# Side-chain variation in a minibinder against molybdenum cofactor guanylyltransferase

The target is bacterial molybdenum cofactor guanylyltransferase: MSELHGLILTGGRSKRMGQDKALMRLASKTLLESTHELLQECLKSVYVSIKEDQIGEPIRSKFKLIIDDYKQSGPIAGILSAHKAHLHSAWLVVACDMPSLDKRTLTDLISQRDVSFAATAFNSPKDNLPEPLCAIYEPEILSGVLKNPNLLPSKSPRDLLLQSRVKIIEIKNPPALENTNYPRDDLSEIES

The starting binder is: MSERERRIREYRRLIRAAYRLLQAVFREHDARGGRSPVLAGIIEEIRAIIRRLLAAAEAAKRE

Predicted starting complex, target first:
Amino acid sequence: MSELHGLILTGGRSKRMGQDKALMRLASKTLLESTHELLQECLKSVYVSIKEDQIGEPIRSKFKLIIDDYKQSGPIAGILSAHKAHLHSAWLVVACDMPSLDKRTLTDLISQRDVSFAATAFNSPKDNLPEPLCAIYEPEILSGVLKNPNLLPSKSPRDLLLQSRVKIIEIKNPPALENTNYPRDDLSEIES
Amino acid sequence: MSERERRIREYRRLIRAAYRLLQAVFREHDARGGRSPVLAGIIEEIRAIIRRLLAAAEAAKRE
């Protein structure tokens, strides 16, 4: 029954790159702008997660914002800040470094959402573990972390999914989840 | 590879194995209508093991 919102994580810069990857370009648009357009085609409400030091940044300021004031670092902080702002909503969370992400993949994820699970996520073909940065998080899993932060010592959404009852779906278009063409070397850090 | 890096990699392997077991037990529990107290207990035990392994891997990273 929880309403589903979109959340785009635009957190900091890759340590290797020293650059704001959300503002890197595909053709005439930033990754952030392209990702927002895509999610808006599928969802009524789409928010962009920002850090306090990104307030006023011109591209991010074009969108509805969730300001990360939870004080933890990493992607989980943005997700928890969104949850605190909308306690009864579920979140389709997307990082903005998947330039091949397409509408079919998102509509497949949305259509297979099952609120009786803590989350709905694709099985990553690379390691057969859930993909945390293109997934639906139900409010109950996020409330559990707020109540007991010791459940998640690594502060990683992947580690949260590893402890949770997750509906795993198989991706039909695996390139949709790849970081291609960009200095998003975080995907190479995920390769294990 | 350092000994620390080797230990972290081994914790990750154990975590993957425990995760796959957890999902298999969830599936069996669902197949029984979600009514098995034995499987519910096993689920909580596996979740606790995963949390301990995650904490151990995190502690090893900070050495």

All structures and outcomes below are computed predictions, and none has been tested experimentally.

## 1. Tyr19→Met/Arg47→His

Following Tyr19→Met/Arg47→His, the complex is predicted to be far less stable. In the starting binder, Tyr19 on helix 1 rests against target Leu129, Pro130 and Leu162, while Arg47 on helix 2 hydrogen-bonds to the backbone of target Gln163. The mutant cannot be placed reliably on the target, and either edit could be responsible. The starting binder remains the template, the best design so far, on which each mutant is built.

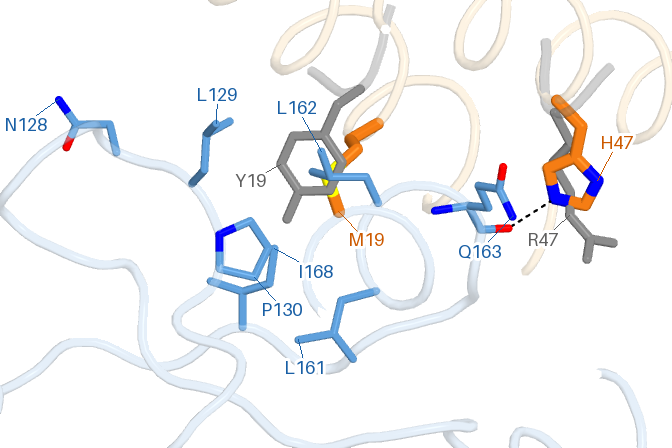
Tyr19→Met/Arg47→His, with old side chains in gray, new ones in orange and target residues, including Leu129, Pro130, Leu162 and Gln163, in blue. The close-ups each come from a single predicted structure, whose polar contacts are dashed; only those that persist from model to model count as bonds in the text.

## 2. Arg12→Glu

The binder bearing Arg12→Glu is predicted to outperform the template by a wide margin. Neither side chain makes a persistent target contact from this helix 1 position, so direct contacts do not explain the gain. Reversing the charge may improve longer-range electrostatics. Glu12 is carried forward.

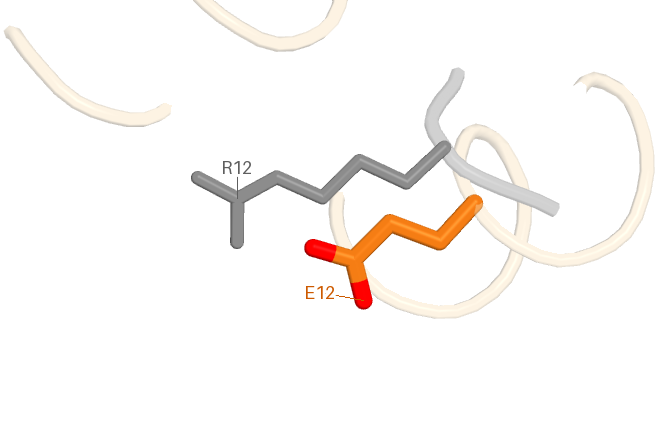
Arg12→Glu, with no target residue near enough to be drawn.

## 3. Phe26→Glu/Arg51→Pro

Following Phe26→Glu/Arg51→Pro, the modelled complex shows impaired binding. On helix 1, Phe26 lies against target Ser164 and Arg165, whereas Glu26 finds no lasting partner. On helix 2, Arg51 contacts target Leu151 and hydrogen-bonds to Gln163; proline only grazes Gln163 and may distort the helix.

Elsewhere, binder Leu22, Gln23 and Asp30 lose contacts, and Arg47 approaches the like-charged target Arg165. A new salt bridge from Glu12 to target Arg158 and packing of Ile50 against target Leu162 evidently do not compensate. Neither edit is kept.

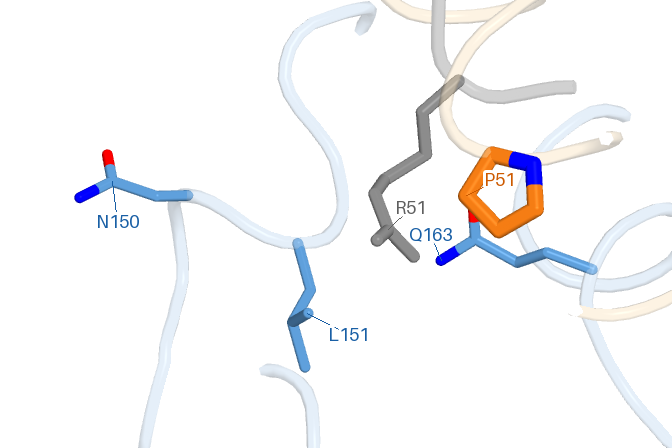
Arg51→Pro beside target Asn150, Leu151 and Gln163.

## 4. Leu22→Tyr/Arg51→Gln

The Leu22→Tyr/Arg51→Gln mutant is expected to bind far less strongly. In the template, Leu22 on helix 1 and Arg51 both meet target Gln163, but the mutant has no dependable bound arrangement. Tyrosine may crowd the site, or glutamine may fall short of target Leu151; the two effects cannot be separated. The template stands.

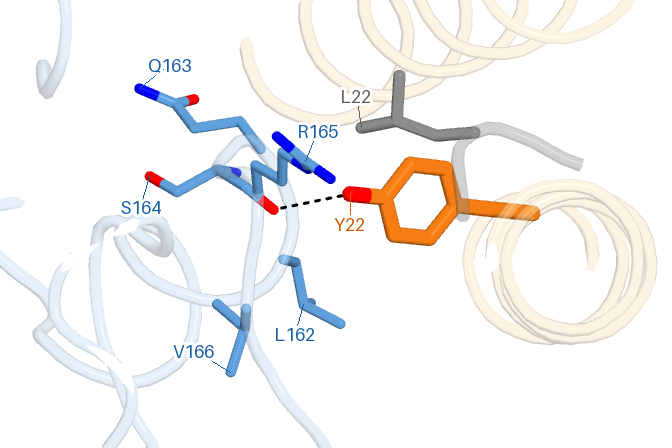
Leu22→Tyr with the target stretch from Leu162 to Val166.

## 5. Asp30→Arg

Following Asp30→Arg, the computed complex is much less stable. Asp30, on helix 1, forms a salt bridge with target Arg165, and with arginine in its place the binder's position becomes uncertain. The likely cause is loss of that ion pair, perhaps compounded by repulsion between two positive groups. Asp30 stays.

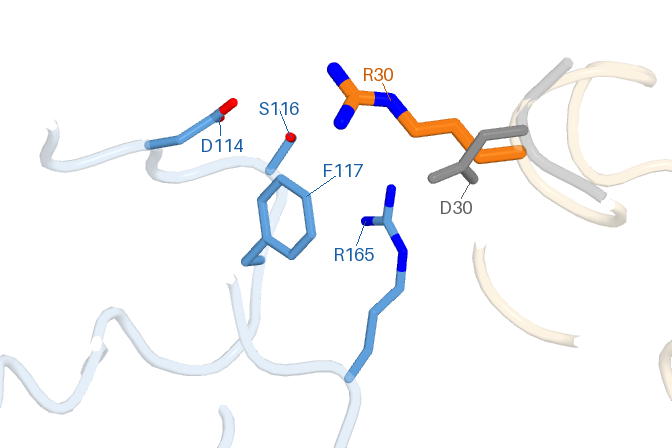
Asp30→Arg near target Asp114, Ser116, Phe117 and Arg165.

## 6. Arg51→Ser

The binder bearing Arg51→Ser is predicted to underperform the template. Serine gives up arginine's packing against target Leu151 and its hydrogen bond to Gln163, and only brushes target Pro153 and Gln163. A small polar side chain probably offers too little hydrocarbon surface to cover the leucine. The edit is dropped.

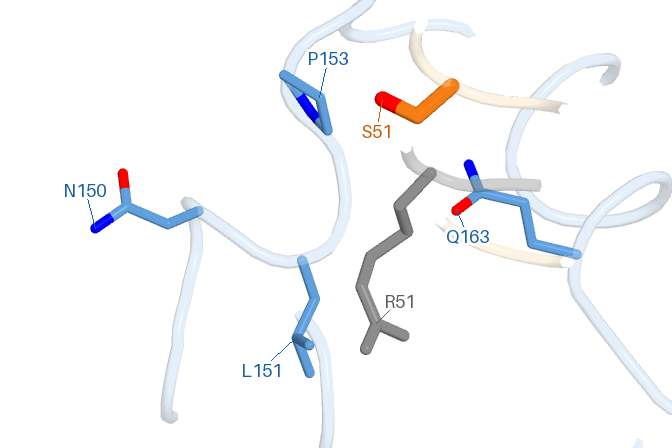
Arg51→Ser with target Asn150, Leu151, Pro153 and Gln163.

## 7. Leu54→Arg

Following Leu54→Arg, predicted binding is severely impaired. Leu54, on helix 2, sits against target Asp159, which might seem a natural partner for arginine, yet no well-defined complex emerges. The position may need nonpolar bulk more than a complementary charge. Leucine is retained.

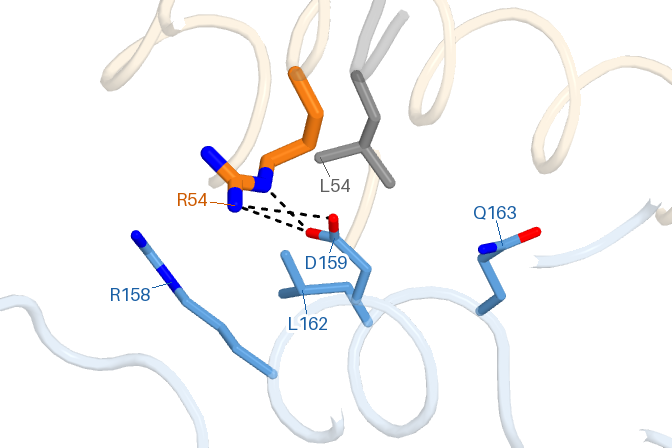
Leu54→Arg among target Arg158, Asp159, Leu162 and Gln163.

## 8. Leu54→Tyr

The Leu54→Tyr mutant is expected to bind about as strongly as the template. Tyrosine keeps the contact with target Asp159, extends to Ser154, Arg158 and Leu162, and hydrogen-bonds to Ser156. Binder Ile15 and Ile50 also reach target Leu162. The ring seems an adequate substitute for leucine's nonpolar surface, but the broader contact brings no net gain, and the template is unchanged.

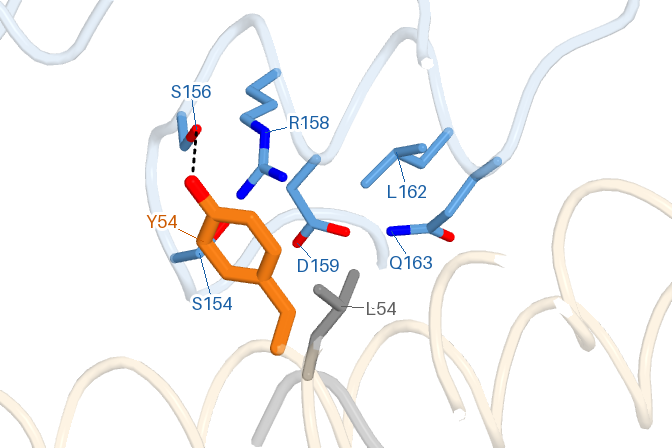
Leu54→Tyr with target residues including Ser154, Ser156, Arg158 and Asp159.

## 9. Arg47→Asn

Following Arg47→Asn, the complex is predicted to be far less stable. Arg47 donates a hydrogen bond to the backbone of target Gln163, whereas the mutant cannot be positioned with confidence. Asparagine is also a donor, but is probably too short to span the gap. The edit is not kept.

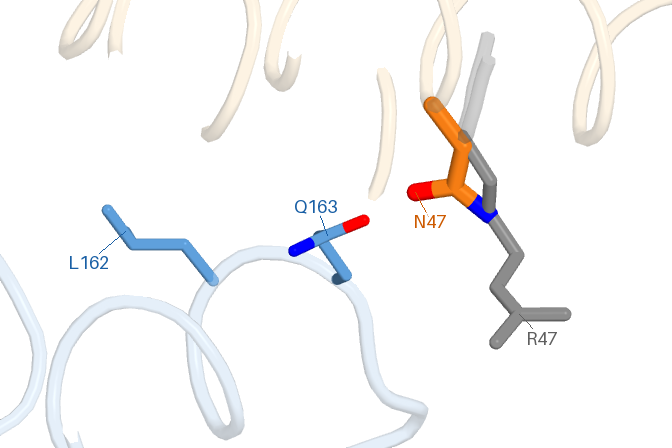
Arg47→Asn opposite target Leu162 and Gln163.

## 10. Arg47→His

The binder bearing Arg47→His falls far below the template in the predictions. No reliable binding mode is found, plausibly because histidine lacks the reach and steady positive charge that suit arginine to the backbone carbonyl of target Gln163. This edit alone could account for the first mutant's result, leaving the effect of Met19 unknown. Arg47 stays.

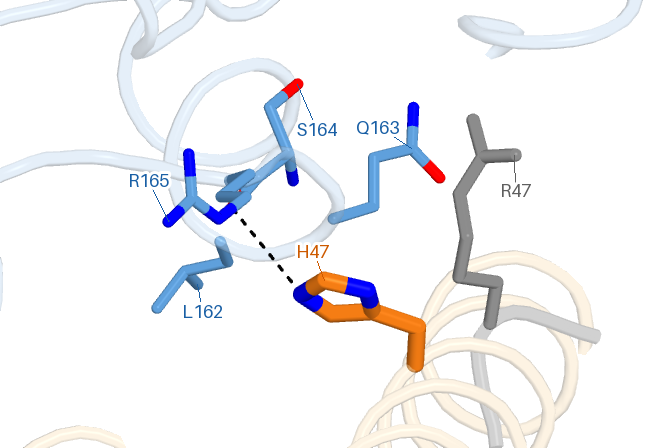
Arg47→His with target Leu162, Gln163, Ser164 and Arg165.

## 11. Asp30→Glu

Following Asp30→Glu, the modelled complex shows greatly impaired binding. Although the charge is preserved, Glu30 loses the salt bridge to target Arg165 and gains no stable substitute. Binder Ile50 meets target Leu162 without rescuing the design. One extra methylene appears to misplace the carboxylate, so aspartate is retained.

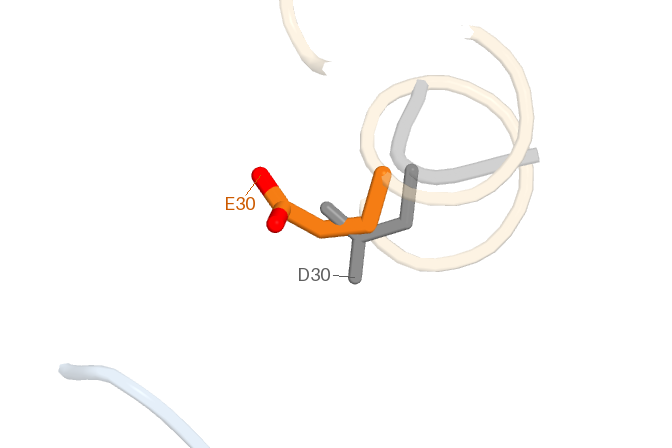
Asp30→Glu, with the old binder overlaid on the new pose and no target residue close enough to be drawn.

## 12. Leu54→Asn

The Leu54→Asn mutant is expected to bind much less strongly. Where the template holds Leu54 against target Asp159, the mutant has no convincing placement. Asparagine resembles leucine in size and branching, which points to its polarity as the difficulty. The template stands.

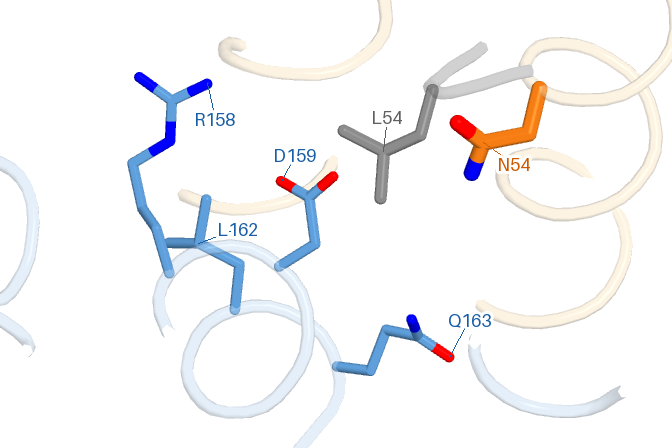
Leu54→Asn beside target Arg158, Asp159, Leu162 and Gln163.

## 13. Leu54→Gln

Following Leu54→Gln, the computed complex is far less stable. The longer amide likewise leaves the bound orientation unresolved, and the edit is dropped. Taken together, the mutants at binder position 54 suggest that it needs a substantial aliphatic or aromatic surface, despite its charged neighbour, target Asp159.

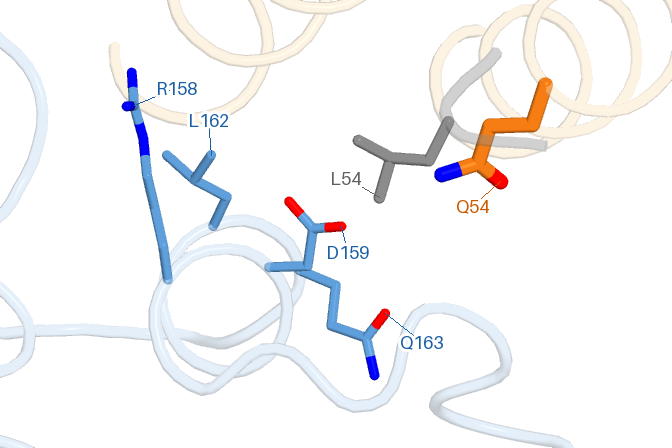
Leu54→Gln near target Arg158, Asp159, Leu162 and Gln163.

## 14. Ala57→Arg

The binder bearing Ala57→Arg is predicted to outperform the template. Ala57, on helix 2, has no lasting target contact, whereas arginine forms a salt bridge with target Asp159. This apparently outweighs two like-charge approaches, of binder Arg57 to target Arg158 and binder Glu58 to target Asp159. Placed one helical turn beyond Leu54, arginine engages the aspartate while leaving the leucine in place. Arg57 joins Glu12 in the template.

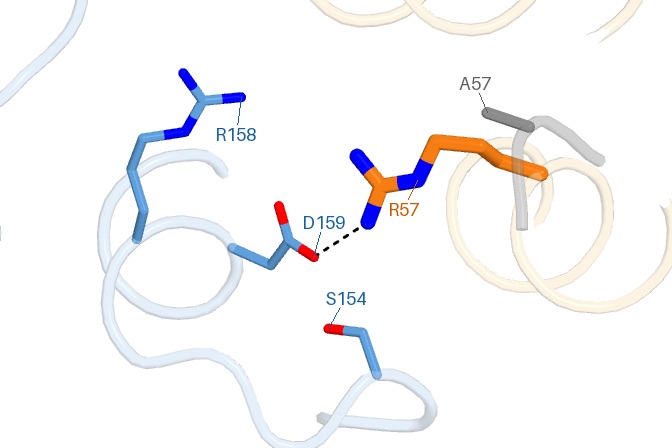
Ala57→Arg with target Ser154, Arg158 and Asp159.

## 15. Tyr19→Phe/Arg51→Val

Following Tyr19→Phe/Arg51→Val, the complex shows improved predicted binding. Phe19 keeps target Pro130 and Leu162 as partners and exchanges Leu129 for Ile168. Val51 preserves packing against target Leu151, which is all that Arg51 contacts in this template. Binder Ile15 and Ile50 settle against target Leu162, and Gln23 gains a hydrogen bond to the backbone of target Val166, while Phe26 leaves target Ser164.

Both edits remove polar groups beside nonpolar target residues, which may allow a closer fit, but neither can be credited alone. Both are carried forward.

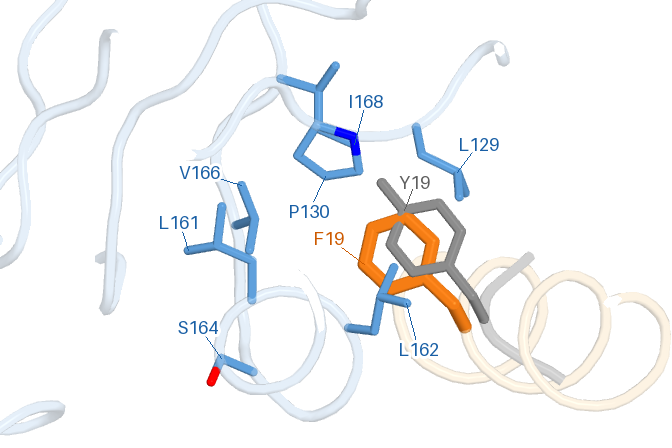
Tyr19→Phe among target residues including Leu129, Pro130, Leu162 and Ile168.

## 16. Glu5→Ala

The Glu5→Ala mutant is expected to bind about as strongly as the template. Neither residue engages the target consistently from this site early in helix 1, which fits the neutral result. Glu5 stays.

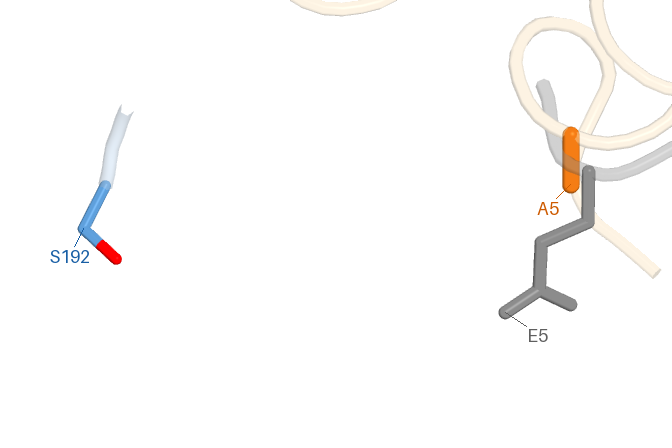
Glu5→Ala with target Ser192.

## 17. Arg9→Trp/Arg47→His

Following Arg9→Trp/Arg47→His, the complex is predicted to be far less stable. Position 9, on helix 1, has no persistent target contact before or after. His47 touches and hydrogen-bonds to target Gln163, but arginine's bond to the backbone is gone. Binder Ile50 also parts from target Leu162, and Leu54 from target Pro153. Given its effect alone on an earlier template, His47 is the likelier cause, although Trp9 may contribute. Neither edit is kept.

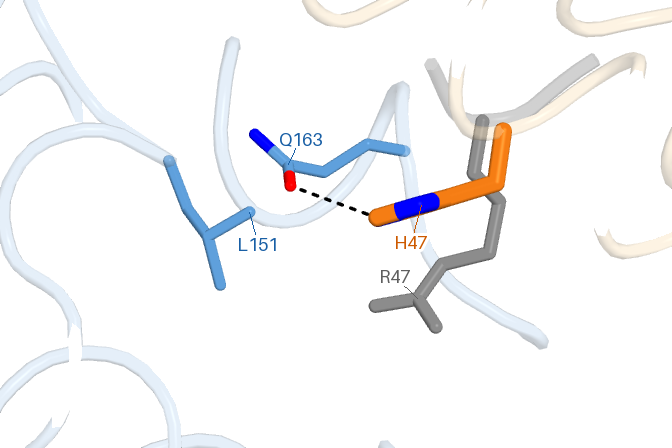
Arg47→His beside target Leu151 and Gln163.

## The resulting design and the target's preferences

The best design carries Arg12→Glu/Tyr19→Phe/Arg51→Val/Ala57→Arg and is predicted to far outperform the starting binder: MSERERRIREYERLIRAAFRLLQAVFREHDARGGRSPVLAGIIEEIRAIIVRLLAAREAAKRE

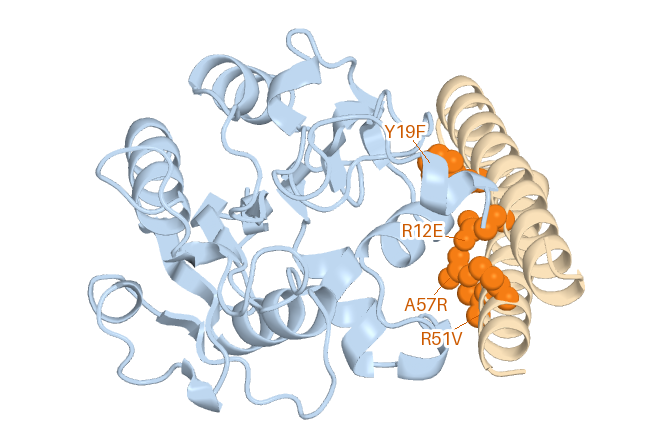
The whole final complex, with the target in pale blue, the binder in pale orange and side chains that differ from the start as orange spheres.

The predictions favor a nonpolar core in which binder Ile15, Phe19 and Ile50 surround target Leu162, with Leu22 and Phe26 resting against target Gln163 and Arg165. Binder position 51 appears to need enough hydrocarbon to meet target Leu151, as valine provides, and position 54 suits leucine or tyrosine.

Around this core, they favor precisely placed polar groups: Arg47 bonding to the backbone of target Gln163, Asp30 pairing with target Arg165, and Arg57 pairing with target Asp159. Glutamate is preferred to arginine at binder position 12, where it bridges to target Arg158 in the final model. Binder Arg16 and Gln23 also bond to the target backbone, although neither is varied here.

The predictions argue against shorter side chains at binder position 47, arginine or even glutamate at 30, serine at 51, and arginine or an amide at 54.